# Side-chain changes in a minibinder against a probable cyclic pyranopterin monophosphate synthase

The target is a probable cyclic pyranopterin monophosphate synthase from Methanopyri, or possibly one domain of it.

Target sequence: MTAGGRRMSMVDVTGKKEEIRIAEASGFLRLTEDGVNAVKSGESHPQGKGDPIEVAKVAAILAVKKTPELVPHCHPIKITGVDVDVEVLEDGVKMSVRVKSEGKTGVEMDALTGLVVGLVTLWDMVKYAEKDEEGQYPHTRIENVRVVEKIIKEKE

Starting minibinder sequence: MSNEELIREIERAYERRDHERAAELLKELYAALAEARSYLPELAGQYDYVLEKIEAFLREDDPDGSFDAFDEVDLPAAAGLLRIYDSALRQ

Predicted complex (target, then binder):
């Protein structure tokens, strides 16, 4: 017979208390008119680097997935969706990153990480249009970075 | 078949737990991404990230049909990387 007392069923927490977690982060890349036009160049980007918006979206998605490697408090979790929305305005670009997961920890840091990397990537794609004669970026800013939504739903 | 159709077919194979079909289609996706990678060396790191996940699935797939590694294959990123390639070809 097996040793008694230690065979009692530990609570199987797999699937229990796991929750559907959604977070959205938003931010803004302030650009000059030339920078906005560079973003709009799309498929005909002058340097042959591809569509700036598509490159930024891919970068955001990958950064969300790499967040446990970059933000030490963030543990590996099952990301079930990443949506990146980009809106081009007269004075810049608004980006939002929405992350959906199943797990026990929030994903707002994953969403923020994806957002910041996405905005930095977009800046990199259009920096040729933003530099002054000294190689500085006098008008380019990442602004209004915030968590705009967190939702936690019990998984049924 | 188009790259968008390829992605959809991979998703269908996953939904049906059709491991052999998913592996076949992922080999096609791998080849398309590798071609794109060679054309866009500035994005090699991004392509490599997705390519490595596909390799892990194909290398560590369980003959009994495990899909454990599939969740790491980032199909949305793959689709985006192929759209970037298609855009670059049309310049």
């Amino acid at each position: 017979m097996t040793a008694g007392g230690r065979r009692m069923s530990m609570v199987d927490v797999t699937g229990k208390k796991e929750e559907i977690r959604i977070a959205e982060a938003s931010g803004f890349l302030r650009l000059t008119e030339d920078g906005v036009n560079a973003v709009k160049s799309g498929e005909s980007h002058p340097q042959g680097k591809g569509d700036p918006i598509e490159v930024a979206k891919v970068a955001a998605i990958l950064a969300v997935k790499k967040t446990p490697e970059l933000v030490p408090h963030c543990h590996p979790i099952k990301i079930t969706g990443v949506d990146v929305d980009v809106e081009v305005l007269e004075d810049g670009v608004k980006m939002s990153v929405r992350v959906k997961s199943e797990g026990k920890t929030g994903v707002e840091m994953d969403a923020l990480t994806g957002l910041v990397v996405g905005l930095v990537t977009l800046w990199d794609m259009v920096k040729y249009a933003e530099k002054d004669e000294e190689g500085q970026y006098p008008h380019t800013r990442i602004e209004n970075v915030r968590v705009v939504e967190k939702i936690i739903k019990e998984k049924e | 078949m188009s790259n968008e159709e390829l992605i959809r077919e991979i998703e269908r194979a996953y939904e049906r737990r059709d491991h052999e079909r998913a592996a076949e289609l992922l080999k096609e996706l791998y080849a398309a991404l590798a071609e794109a990678r060679s054309y866009l060396p500035e994005l090699a790191g991004q392509y490599d990230y997705v390519l490595e996940k596909i390799e892990a699935f194909l290398r560590e797939d369980d003959p009994d049909g495990s899909f454990d590694a599939f969740d790491e294959v980032d199909l949305p990123a793959a689709a985006g990387l192929l759209r970037i390639y298609d855009s670059a070809l049309r310049q």

All structures and effects described here are computed with a structural model and, though plausible, have not been verified by measurement.

(1) The first variant makes the change L43->K in a binder loop. The starting design, which serves as the parent, cannot be placed reliably on the target, so L43 has no known partners. Predicted affinity falls. The variant's placement is also uncertain, and contacts cannot explain the loss.

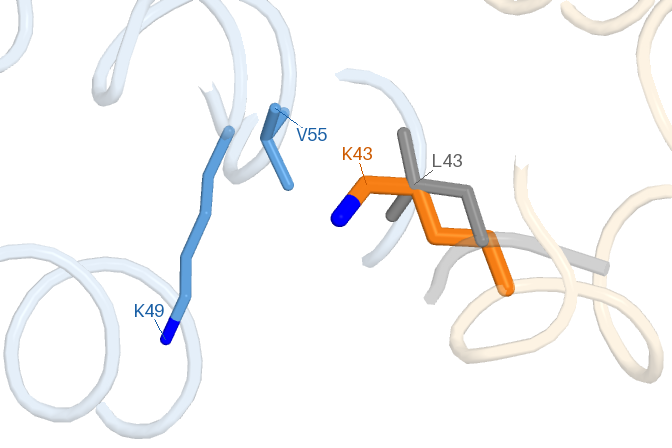
L43->K near target K49 and V55, with the old side chain in gray, the new one in orange and target residues in blue. These views use one predicted model apiece and draw its polar contacts as dashes; the discussion ignores those that don't recur across predictions.

(2) A77->W + S87->K puts a bulky aromatic ring and a positive charge on binder helix 4, replacing small residues with no assignable contacts. The pair is predicted to diminish binding. No dependable binding mode emerges, and neither change can be blamed alone.

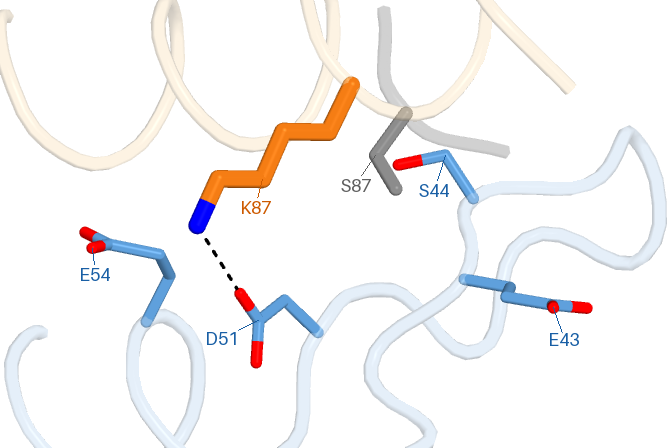
S87->K with target E43, S44, D51 and E54.

(3) At the same positions, A77->E + S87->R introduces an acid and a base. This variant is predicted to bind more weakly than the parent. Its position on the target is unresolved, leaving the cause open.

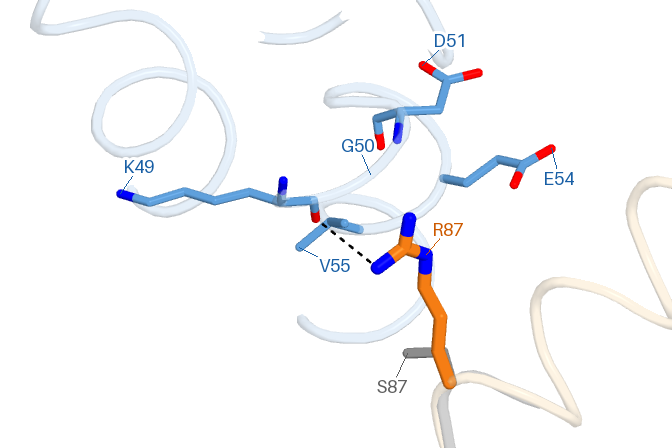
S87->R near target K49, D51, E54 and V55, with the old binder overlaid on the new pose.

(4) E42->R reverses the charge of a binder loop residue whose partners are undefined. The result is a predicted loss, with no trustworthy interface to account for it.

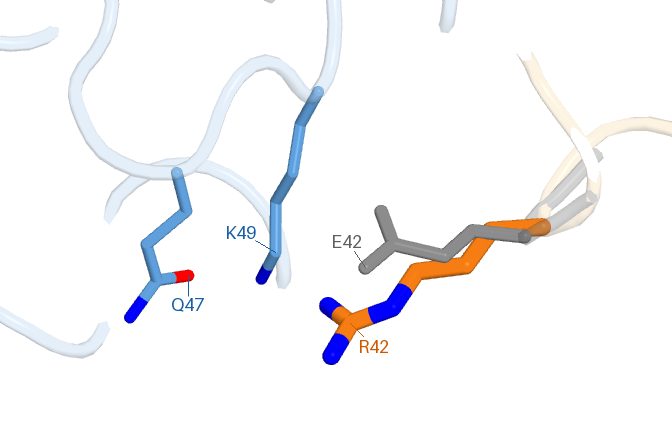
E42->R with target Q47 and K49.

(5) Q46->S shortens a polar side chain in binder helix 3, also without established contacts. Predicted affinity is essentially unchanged. The placement remains uncertain, and the parent is retained.

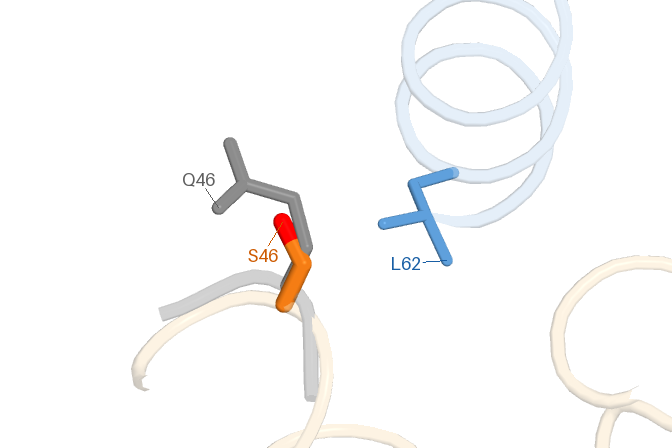
Q46->S with target L62.

(6) L43->S exchanges the binder's loop leucine for a small polar residue. Predicted affinity decreases. There are no reliable contacts to consult, but the losses with both lysine and serine suggest that this position prefers a hydrophobic side chain.

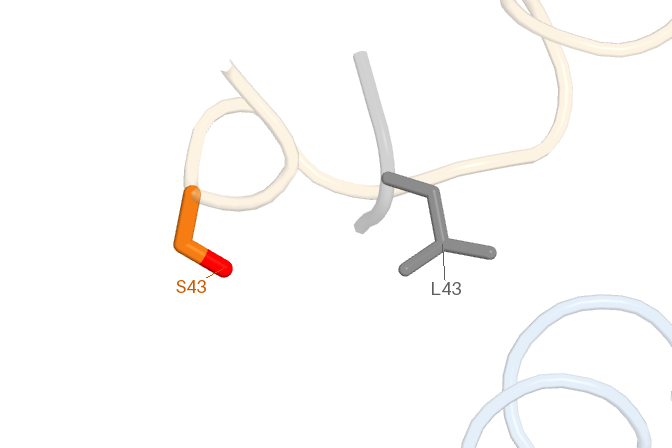
L43->S, with the old binder overlaid on the new pose and no target residue near enough to draw.

(7) Y49->D + R83->T removes an aromatic ring from binder helix 3 and a positive charge from helix 4, neither with a known partner. Binding is predicted to weaken. The complex is too poorly defined to show why, and the starting design remains the parent.

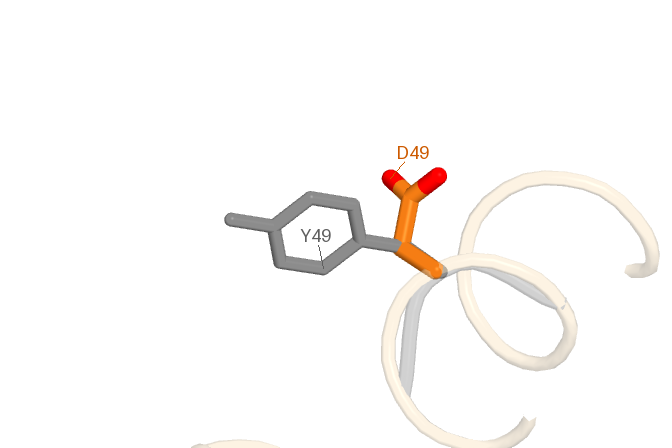
Y49->D, with the old binder superimposed on the new pose and no target residue within drawing range.

(8) A77->I replaces the helix 4 alanine, which has no assignable contacts, with a branched hydrophobic residue. Predicted affinity rises sharply, and the variant becomes the parent. The binder now takes a well-defined position, with I77 resting against I61 and L62 of a target helix. Isoleucine probably covers a nonpolar patch that alanine is too small to fill. Tryptophan may be too bulky and glutamate too polar for that patch, although variants 2 and 3 do not test them alone.

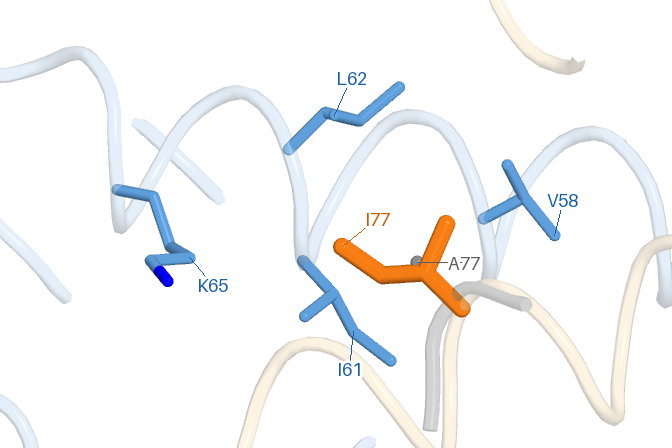
A77->I with target V58, I61, L62 and K65.

(9) S87->K lengthens a helix 4 residue that only grazes target E43 and D51. The change is predicted to boost binding and is carried forward. K87 lies against target D51 and forms salt bridges with D51 and E54, so the gain plausibly comes from bringing a positive charge within reach of this acidic cluster. The same change is part of the predicted loss in variant 2, which shows how an accompanying change or a different parent can hide a useful substitution.

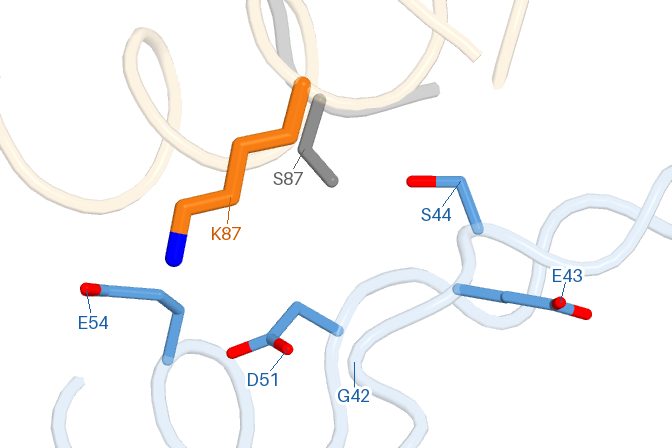
S87->K with target G42, E43, S44, D51 and E54.

(10) E42->D + Q46->P alters binder residues that rest against target K49 and L62, respectively. Predicted affinity stays about level, and the parent is kept. D42 only brushes target K49, and P46 makes marginal contact with target V58. The original contacts may contribute little, unless the two changes offset each other.

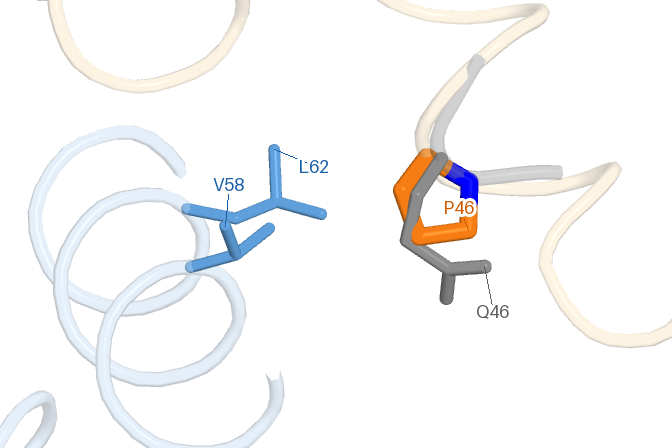
Q46->P with target V58 and L62.

(11) V73->Q + I77->V acts on helix 4, where V73 sits against target K65, I79 and T80, and I77 against I61 and L62. The variant is predicted to bind more weakly. Both new residues keep those neighbors, and Q73 adds a hydrogen bond to the backbone of target T80. Partly burying a polar amide, or covering the nonpolar patch with a smaller side chain, could outweigh that bond, but the effects cannot be separated.

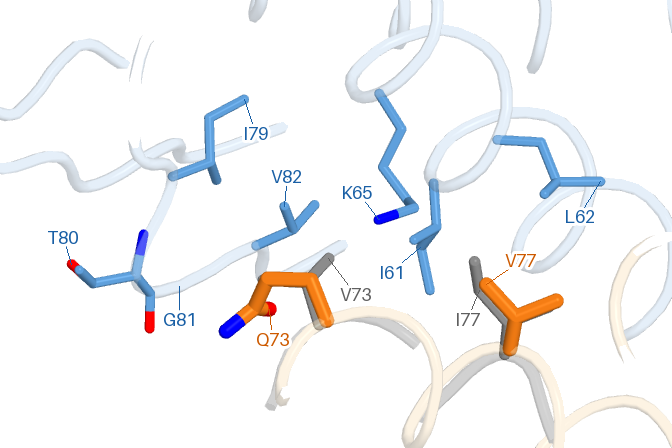
V73->Q + I77->V with target I61, L62, K65 and I79 through V82.

(12) E42->N + P76->Q replaces the loop glutamate lying against target K49 and a helix 4 proline that scarcely reaches target I61. Predicted affinity increases, and both changes pass into the parent. N42 stays against target K49 and hydrogen bonds to its backbone, while Q76 bonds to the backbone of target V82. Elsewhere, binder Y49 meets target K66 and binder D68 forms a salt bridge with target K78, while binder Q46 leaves target L62. Amides are good partners for exposed backbone, and removing proline may also relax the helix, but neither change can take sole credit.

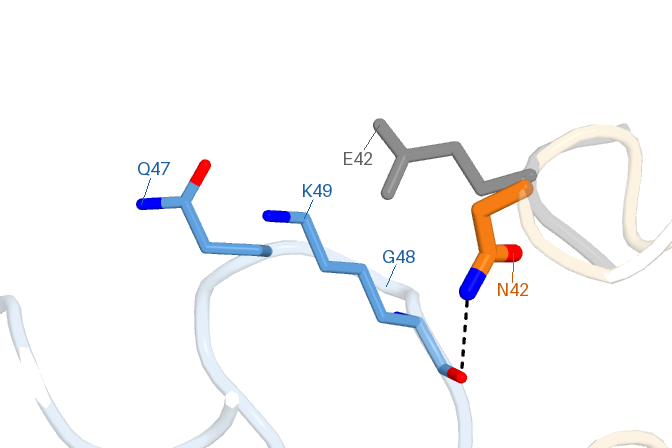
E42->N with target Q47, G48 and K49.

(13) L81->F enlarges a helix 4 residue that is in contact with target V58. The outcome is a large predicted loss. F81 still meets V58, but the backbone bond from binder N42 and the salt bridge from binder D68 disappear. Binder Q46 and K87 regain contacts with target L62 and E54, respectively, and binder K53 no longer lies near the like-charged target K65, yet these shifts evidently do not compensate. Such scattered effects suggest that the rigid ring fits poorly and displaces the binder.

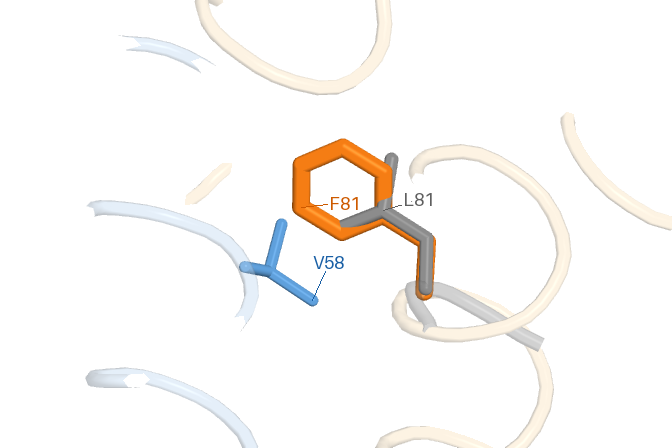
L81->F with target V58.

(14) V73->E places an acid where the binder's valine contacts target K65, I79 and T80. Predicted affinity falls. E73 retains K65 and I79 and hydrogen bonds to the backbone of target G81, but gives up T80. Among other shifts, binder Y49 and D68 lose target K66 and K78, respectively. Together with variant 11, this suggests that a new hydrogen bond does not repay the loss of compact nonpolar packing here.

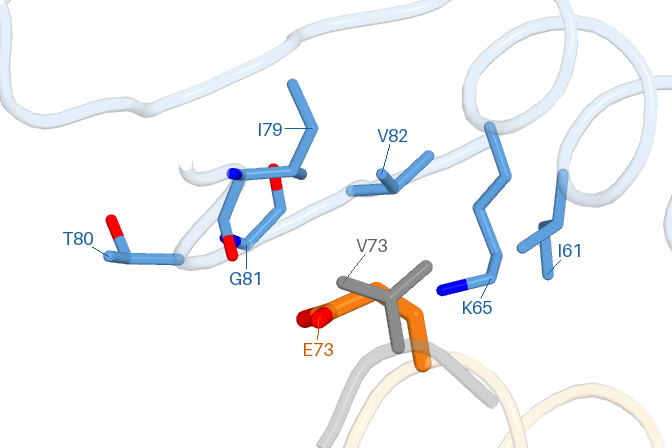
V73->E with target I61, K65 and I79 through V82.

(15) Q76->M removes the binder amide that bonds to the backbone of target V82. Predicted binding is much the same, and glutamine stays. M76 only skims target I61 and V82, and the salt bridge between binder D68 and target K78 is lost. Neither that bridge nor the backbone bond therefore appears essential.

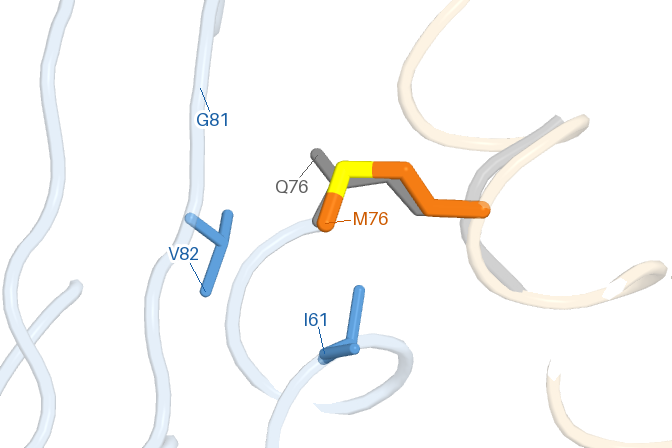
Q76->M with target I61, G81 and V82.

(16) E72->W substitutes a large aromatic residue for a helix 4 glutamate paired with target K78. Predicted affinity holds steady, and the change is not adopted. W72 makes only glancing contact with target T80, and binder D68 also loses its bridge to K78. These ion pairs may be worth little, as is common where water competes for the charges.

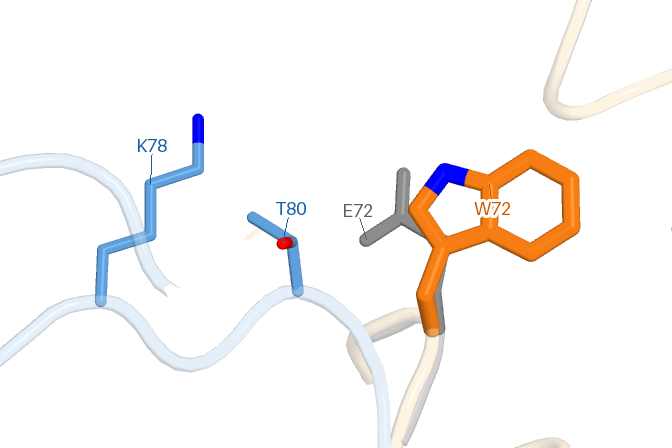
E72->W with target K78 and T80.

(17) L43->I + K87->R makes two conservative changes. In the parent, L43 lies against target V55, while K87 contacts target E43 and forms a salt bridge with D51. The combination is predicted to diminish binding. I43 still meets V55, R87 bridges to target D51 and E54 but leaves E43, and binder Q76 gains contact with target I61. The contacts do not clearly explain the loss, and altered shape at either position could be responsible.

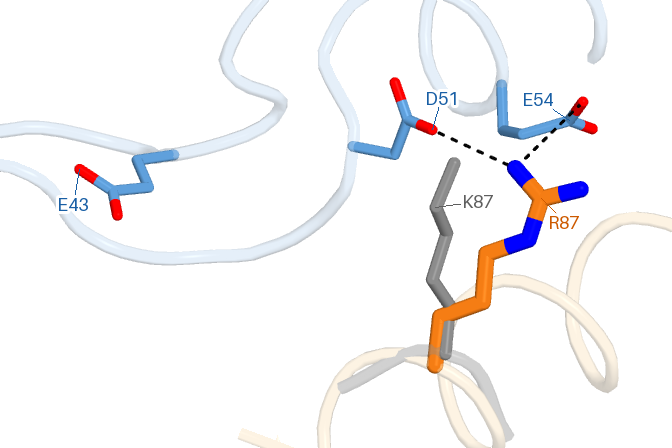
K87->R with target E43, D51 and E54.

(18) R83->K exchanges the helix 4 arginine that forms a salt bridge with target E54 for another base. There is no appreciable change in predicted affinity, so the parent stands. K83 keeps the bridge and lies along E54, suggesting that either positive side chain serves.

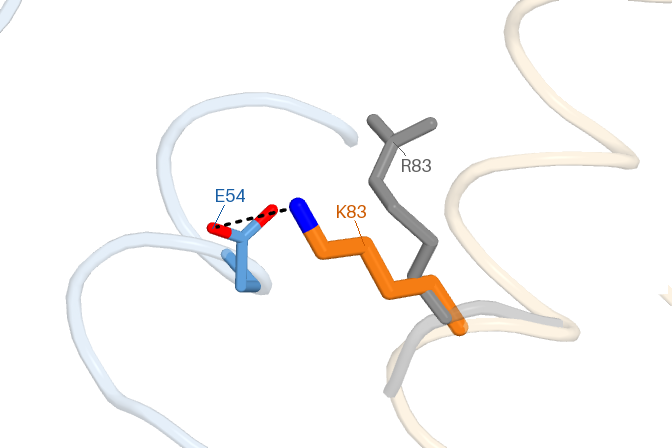
R83->K with target E54.

The best design is variant 12, which carries E42->N + P76->Q + A77->I + S87->K. It is predicted to bind far more tightly than the starting design, through a confidently modelled interface.

Final sequence: MSNEELIREIERAYERRDHERAAELLKELYAALAEARSYLPNLAGQYDYVLEKIEAFLREDDPDGSFDAFDEVDLQIAAGLLRIYDKALRQ

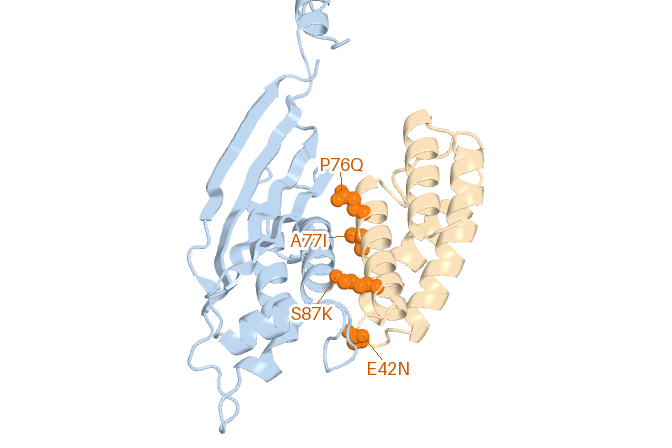
The whole final complex, with the target in pale blue, the binder in pale orange and side chains that differ from the start as orange spheres.

The predictions favor a binder whose helix 4 presents medium-sized aliphatic side chains to the target. I77, the source of the largest predicted gain, covers target I61 and L62. Around it, binder V73 meets target K65, I79 and T80, binder L81 meets target V58, and binder I84, which is not varied, meets target E54 and V55. Binder L43 extends this surface to target V55, as binder Y49 does to target L62 and K66.

Around this core, the predictions favor positive charge facing target E43, D51 and E54, with lysine at binder position 87 and either arginine or lysine at 83. Binder D68, D71, E72 and D74 pair with the basic patch of target K65 and K78, though the bridges from D68 and E72 seem dispensable. Amides at binder positions 42 and 76 reach the target backbone and are favored as a pair, although methionine does about as well at 76. The changes to avoid are phenylalanine at 81 above all, polar residues at 43 and 73 and, less certainly, departures from isoleucine at 77.